User: My target is the FMN-binding protein MioC: MKKIQILCGTMLGGTEYVADMLNDALTNQGLESQVHMEFEQISDLAEPDSFWLVCTSTHGAGDLPDNIEPLLEYLQARPDLRHIKYDVIGIGDRSYDTFNQAAQTLDEELEQCGAVRLSEPLLIDVQEDPLPEEPALNWLTDWYNTHVYQDCE

My starting design is a 75-residue minibinder: MRVYGIRIVEKNGKRYLELIESPDDDPEEAEEIFEKLLSMSPEEQIKFLEELKEEAKKKGLKAYFFLAVNGTAFY

Modelled complex:
Amino acid sequence: MKKIQILCGTMLGGTEYVADMLNDALTNQGLESQVHMEFEQISDLAEPDSFWLVCTSTHGAGDLPDNIEPLLEYLQARPDLRHIKYDVIGIGDRSYDTFNQAAQTLDEELEQCGAVRLSEPLLIDVQEDPLPEEPALNWLTDWYNTHVYQDCE
Amino acid sequence: MRVYGIRIVEKNGKRYLELIESPDDDPEEAEEIFEKLLSMSPEEQIKFLEELKEEAKKKGLKAYFFLAVNGTAFY
Repeated sequence: MKKIQILCGTMLGGTEYVADMLNDALTNQGLESQVHMEFEQISDLAEPDSFWLVCTSTHGAGDLPDNIEPLLEYLQARPDLRHIKYDVIGIGDRSYDTFNQAAQTLDEELEQCGAVRLSEPLLIDVQEDPLPEEPALNWLTDWYNTHVYQDCE
Repeated sequence: MRVYGIRIVEKNGKRYLELIESPDDDPEEAEEIFEKLLSMSPEEQIKFLEELKEEAKKKGLKAYFFLAVNGTAFY
């Protein structure tokens, strides 16, 4: 795992705060990681031994935030991503029928491209966790110990 | 680094303002922004925060807004 690419979808920057907190935690552990808010050359992020961490909220009706829609378009062209490992974090509100639909859509599209998910998606409900960075950072601690620390033996 | 971060938190049926990573922020100025938001419709709140986010971007700053309206988390 050479570099962690945090692919962030946000409407008003709240999810970007969560992504930045995750990035700081990874960097403090000595890992190379970067948050992406613009998706102009997505194929450049698909280098060998790259890990993708999708971190996105869901717009009304279940849509992706505008800034991360290019990732969906890229995945729908079915690039070969069999060398990519990934995980998904969604931030949503359970009171809506489309709870975390954007995260689930991207998860399904990544799988259709051959990418390998390492963990169950973390689907955060802001009604239960109004500070979504807290469950995200707790998840990352377990994720690091399971998937990164053991690789660095 | 200066960060524009505002979170509206609901506890016991009341809404409260929280600032995120703004060490130089004036708490009284933050309360004025919060009171403005409370007087706005949901559509006005979203537009106002979008404008603040654009203003921050022009200054090379990040803006983090956590707003939930009409059952949608605009995060």

How does it sit?

Reply: All structures and effects here come from computation, not experiment. The binder's third strand lies along target residues Leu12 to Tyr17, presenting Tyr64, Phe65 and Phe66. Its last residue, Tyr75, hydrogen-bonds through its backbone to target Thr10, Gly14 and Thr15. Binder Arg7, Lys53 and Lys62 form salt bridges.

User: Ile20 touches target Tyr17, Phe65 bonds to target Leu12 and Gly14, Gly71 grazes target Asp93, and Tyr75 rests against target Ile91 and Val126. Should I prioritize Ile20Leu, Phe65Tyr, Gly71Leu and Tyr75Arg together?

Reply: No, predicted binding falls sharply. No reliable pose emerges, so the cause is unclear, though arginine plausibly suits Tyr75's hydrophobic surroundings poorly.

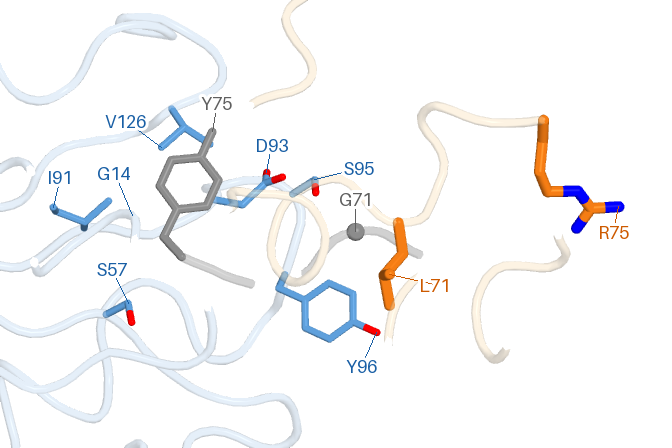
Tyr75Arg and Gly71Leu overlaid on the earlier pose near target Ile91, Asp93 and Val126, with old side chains gray, new ones orange and target residues blue. These views use one predicted model apiece and draw its polar contacts as dashes; a bond that most other predictions lack is treated as absent in the text.

User: Phe66 contacts target Gly14, Tyr17 and Pro132, and Gly71 skims target Tyr96. True or false: with Phe66Leu and Gly71Pro, the binder no longer binds as well as the start.

Reply: True, it is predicted to bind far less well. It cannot be placed confidently; leucine may underfill the ring's space, or proline may distort the loop.

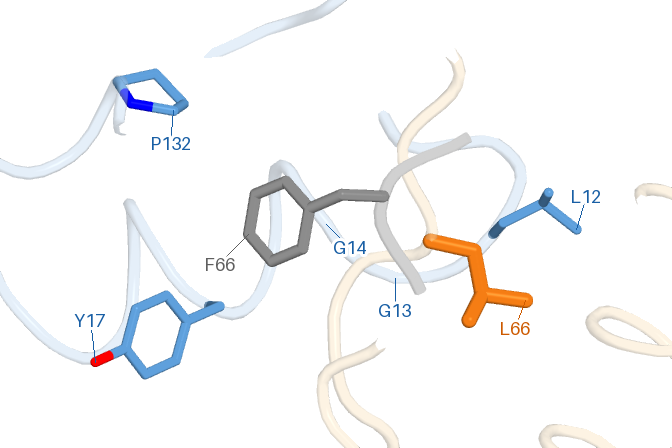
Phe66Leu overlaid on the earlier pose near target Gly14, Tyr17 and Pro132.

User: Glu21 touches target Tyr17, Asp25 has no steady contact, Glu50 grazes target Leu12, and Thr72 hydrogen-bonds to target Tyr96. Does the Glu21Pro, Asp25Phe, Glu50Lys, Thr72Glu mutant enhance binding?

Reply: Yes, it enhances predicted binding and becomes the current lead. Lys50 lies against target Leu12 and Glu72 bonds to target Gly60's backbone, while Pro21 and Phe25 make no lasting contact. Reduced negative charge may also suit this acidic target, but no single change can be credited.

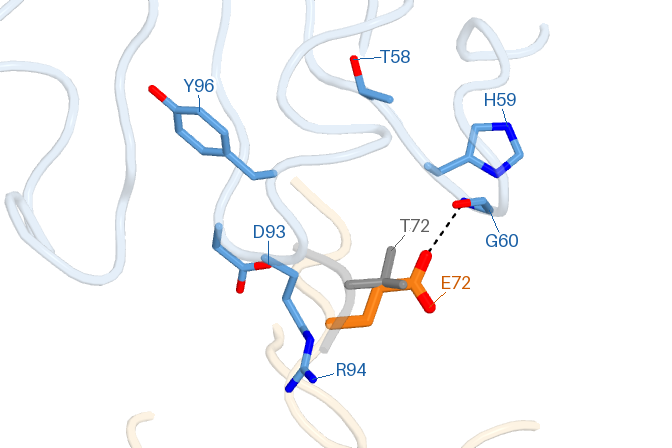
Thr72Glu near target Gly60 and Tyr96.

User: Lys50 now meets target Leu12, and Gly71 brushes target Asp93. Should I prioritize Lys50Phe with Gly71Tyr?

Reply: No, expected binding falls. Phe50 reaches target Met11 and Leu12, and Tyr71's backbone bonds to target Tyr96. However, binder Lys53 leaves target Gly13 and binder Lys57 loses a salt bridge to target Glu38, perhaps outweighing those gains.

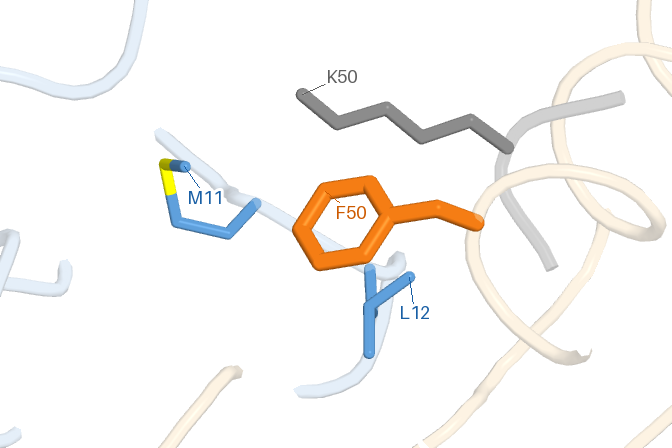
Lys50Phe beside target Met11 and Leu12.

User: Tyr64 touches target Tyr17 and hydrogen-bonds to target Asp20; Tyr75 contacts target Ile91 and Val126. True or false: Tyr64Ile with Tyr75Ile weakens binding.

Reply: True, modelled binding is much weaker, with no dependable pose. Isoleucine lacks both ring and hydroxyl, so packing and the Asp20 bond probably suffer.

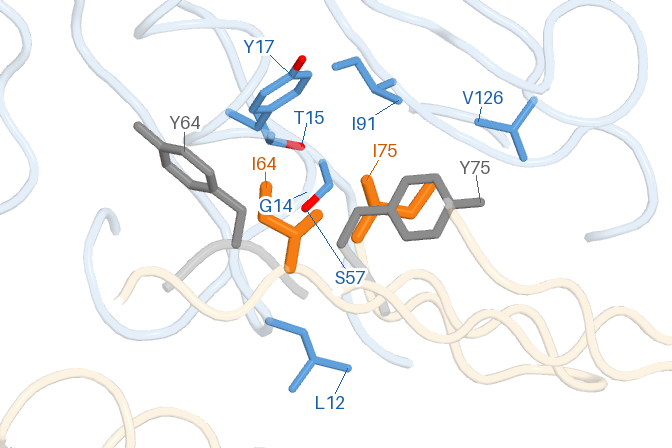
Tyr75Ile and Tyr64Ile near target Tyr17, Ile91 and Val126.

User: Arg7 lies on target Leu131 and pairs with target Glu133; Phe66 sits between target Tyr17 and Pro132. Does Arg7Phe with Phe66His enhance binding?

Reply: No, it greatly reduces predicted binding. Phe7 disengages and His66 only grazes target Gly14. Binder Tyr75 trades its backbone bonds with target Gly14 and Thr15 for target Met11 and Ser57, suggesting the original pair helps seat the binder's tail.

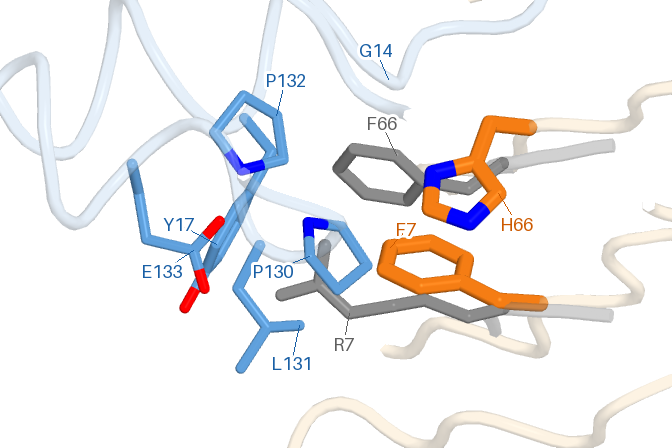
Phe66His and Arg7Phe near target Tyr17, Pro132 and Glu133.

User: Arg7 pairs with target Glu133, Asn70 now lacks steady contact, Ala73 brushes target Val126, and Phe74 covers target Met11 and Leu12. Should I prioritize Arg7Lys, Asn70Asp, Ala73Pro and Phe74Leu?

Reply: No, computed binding falls. Leu74 keeps both partners and Pro73 meets target Tyr96, but Lys7 holds nothing steadily. Positive charge alone may be insufficient without arginine's reach.

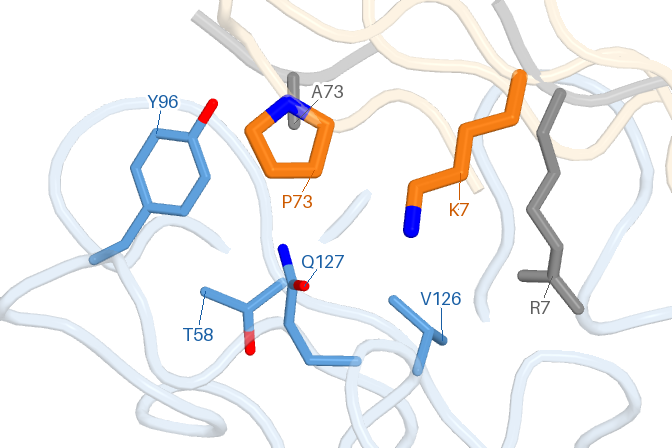
Arg7Lys and Ala73Pro with target Tyr96 and Val126, the old binder overlaid on the new pose.

User: Phe65 and Phe74 both press against target Leu12. True or false: with Phe65Leu and Phe74Ser, binding falls below the current lead's.

Reply: True, far below in the predictions. No trustworthy pose is found; losing both rings probably strips hydrophobic cover from that leucine.

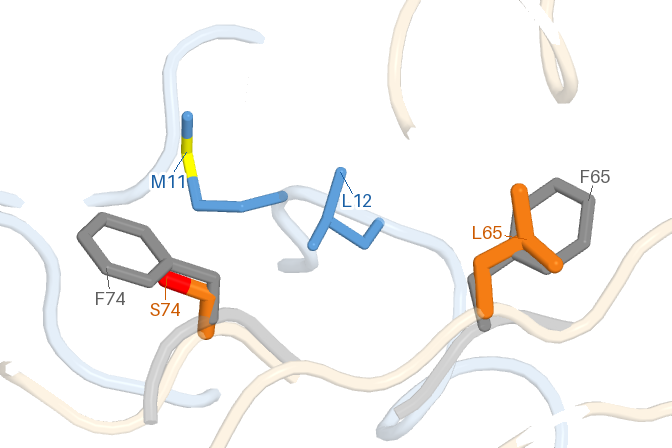
Phe65Leu and Phe74Ser beside target Met11 and Leu12.

User: Arg7, Phe65 and Tyr75 contact target Glu133, Leu12 and Ile91 respectively, and Gly71 skims target Asp93. Does the Arg7Glu, Phe65Met, Gly71His, Tyr75Phe mutant enhance binding?

Reply: No, predicted binding drops steeply, leaving the pose uncertain. Glu7 might repel target Glu133, though the other changes could matter as much.

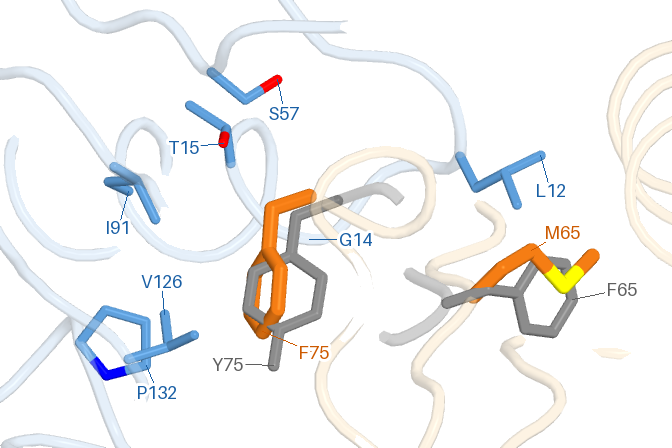
Tyr75Phe and Phe65Met near target Leu12, Ile91 and Val126.

User: Tyr4 has no stable partner, Arg7 bridges to target Glu133, and Lys50 and Phe74 touch target Leu12. Should I prioritize Tyr4Arg, Arg7Tyr, Lys50Phe and Phe74Leu?

Reply: No, expected binding falls greatly. Arg4 takes over the salt bridge, Tyr7 merely grazes target Pro130, and Phe50 and Leu74 contact target Met11 and Leu12. Binder Tyr75 loses its backbone pairing with target Gly14 and Thr15, so a relocated bridge apparently cannot compensate for a displaced tail.

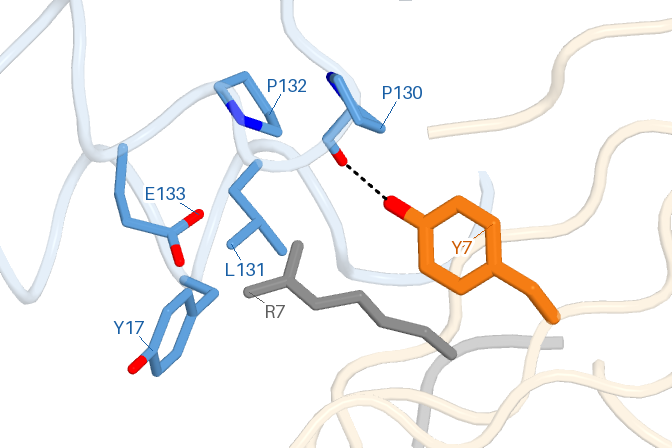
Arg7Tyr near target Pro130, Leu131 and Glu133.

User: Tyr64, Phe65 and Glu72 hydrogen-bond to target Asp20, Leu12 and Gly60 respectively; Ala73 brushes target Asp93. True or false: Tyr64Asp, Phe65Tyr, Glu72Asp and Ala73Ser together weaken binding.

Reply: True, severely so in the model. Without a credible pose, one guess is that target Glu16 and Asp20 repel the binder's Asp64.

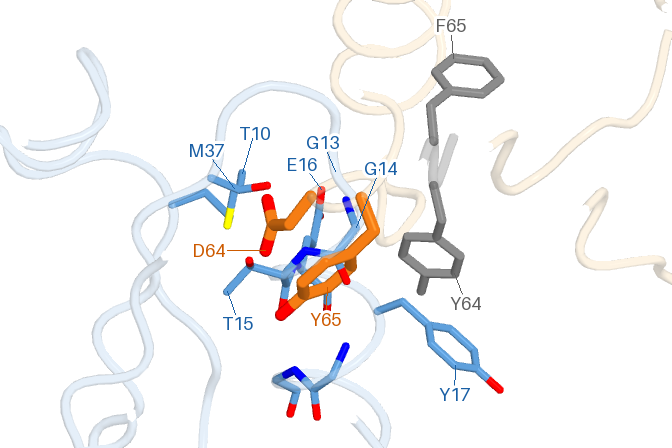
Tyr64Asp and Phe65Tyr overlaid on the earlier pose near target Gly13, Glu16 and Tyr17.

User: Ile20 touches target Tyr17, Lys62 pairs with target Asp20, and Gly71 and Ala73 graze target Asp93. Do Ile20Met, Lys62Asn, Gly71Ser and Ala73Tyr enhance binding?

Reply: No, they sharply reduce predicted binding, and no clear pose remains. Asparagine cannot keep the salt bridge, and tyrosine may be too bulky at 73.

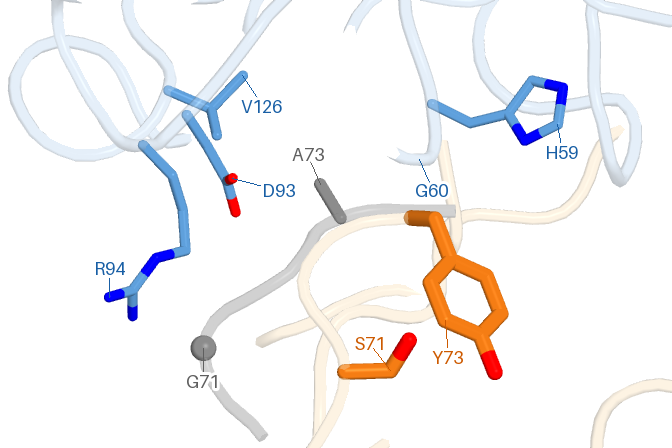
Ala73Tyr and Gly71Ser overlaid on the earlier pose near target His59, Asp93 and Val126.

User: Phe66 meets target Gly14, Tyr17 and Pro132, while Ala73 skims target Val126. Should I prioritize Phe66Tyr with Ala73Val?

Reply: No, computed binding falls. Tyr66 retains only Gly14, Val73 makes no steady contact, and binder Tyr75 loses its bonds to target Gly14 and Thr15. The added hydroxyl may not fit.

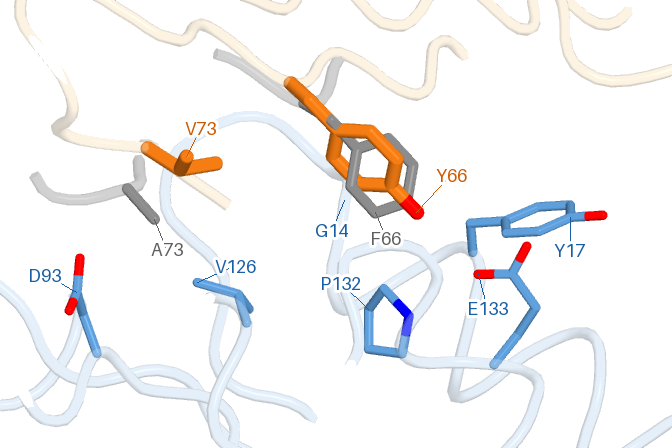
Phe66Tyr and Ala73Val near target Gly14, Tyr17 and Val126.

User: Neither Leu19 nor Ala68 consistently touches the target. True or false: with Leu19Pro and Ala68Glu, the binder no longer binds as well as the current lead.

Reply: False; it is predicted to bind better, and both changes carry forward. Neither new residue engages the target. Binder Tyr75 gains a backbone bond to target Met11 and loses one to target Thr15's side chain, while binder Glu72 releases target Gly60. These contacts don't clearly explain the gain.

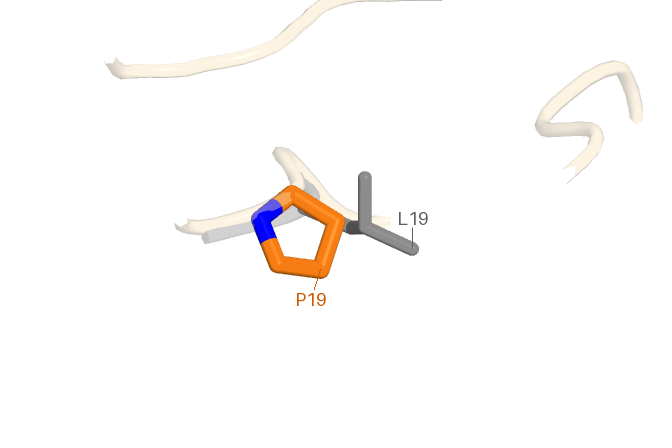
Leu19Pro, with no target residue close enough to draw.

User: Val3 lacks a steady partner, and Ala73 lightly touches target Met11 and Val126. Does Val3His with Ala73Leu enhance binding?

Reply: Yes, modelled binding improves, making this the current lead. His3 stays uninvolved, while Leu73 nestles against target Gly92, Asp93 and Val126. Leucine plausibly fills space that alanine left empty, offsetting losses such as binder Lys57's bridge to target Glu38, though its effect isn't isolated.

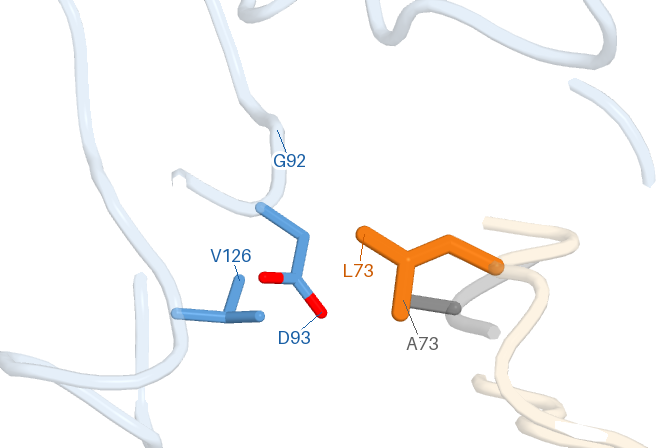
Ala73Leu beside target Gly92, Asp93 and Val126.

User: Arg7 still contacts target Leu131 and Glu133, and Phe66 target Tyr17 and Pro132. Should I prioritize Arg7Ser with Phe66Tyr?

Reply: No, predicted binding falls steeply. Ser7 loses both partners, Tyr66 only brushes target Gly14, and binder Ile20 leaves target Tyr17. Binder His3 reaches that tyrosine, but apparently cannot replace the lost salt bridge and packing.

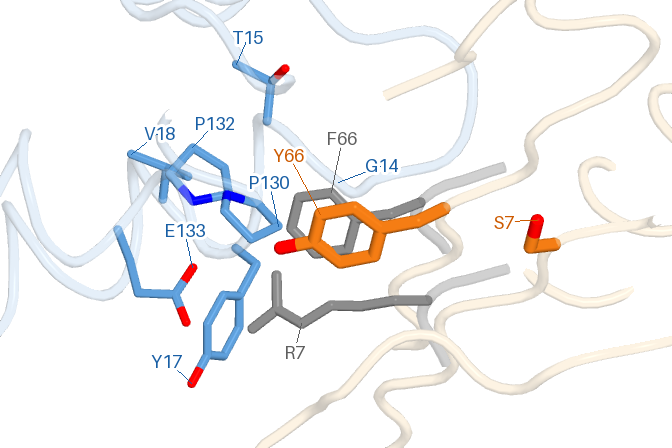
Phe66Tyr and Arg7Ser near target Gly14, Tyr17 and Glu133.

User: Which design is best overall?

Reply: The current lead, predicted to bind far better than the start, with a confidently modelled interface. It carries Val3His, Leu19Pro, Glu21Pro, Asp25Phe, Glu50Lys, Ala68Glu, Thr72Glu and Ala73Leu.

Its sequence is: MRHYGIRIVEKNGKRYLEPIPSPDFDPEEAEEIFEKLLSMSPEEQIKFLKELKEEAKKKGLKAYFFLEVNGELFY

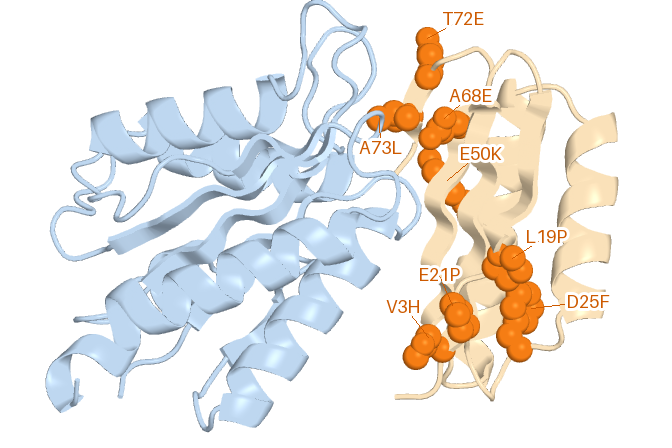
The final complex, with the target pale blue, the binder pale orange and side chains that differ from the start as orange spheres.

User: What does this target want from a binder?

Reply: The predictions favor aromatic residues at the center: Tyr64 bonding to target Asp20, Phe65 and Phe74 around target Leu12, Phe66 against target Tyr17 and Pro132, and Tyr75 against target Ile91 and Val126. The backbones of binder residues 65 and 75 pair with the target's Leu12 to Thr15 stretch.

Around these, they favor Arg7, Lys53 and Lys62 facing target Glu133, Glu16 and Asp20, with Lys50 on target Leu12 and Leu73 beside target Val126.

They argue against replacing Arg7 or those aromatics, even conservatively, and against pulling Tyr75 off target Gly14 and Thr15. Every mutant combines changes, so each preference at a single position remains an inference.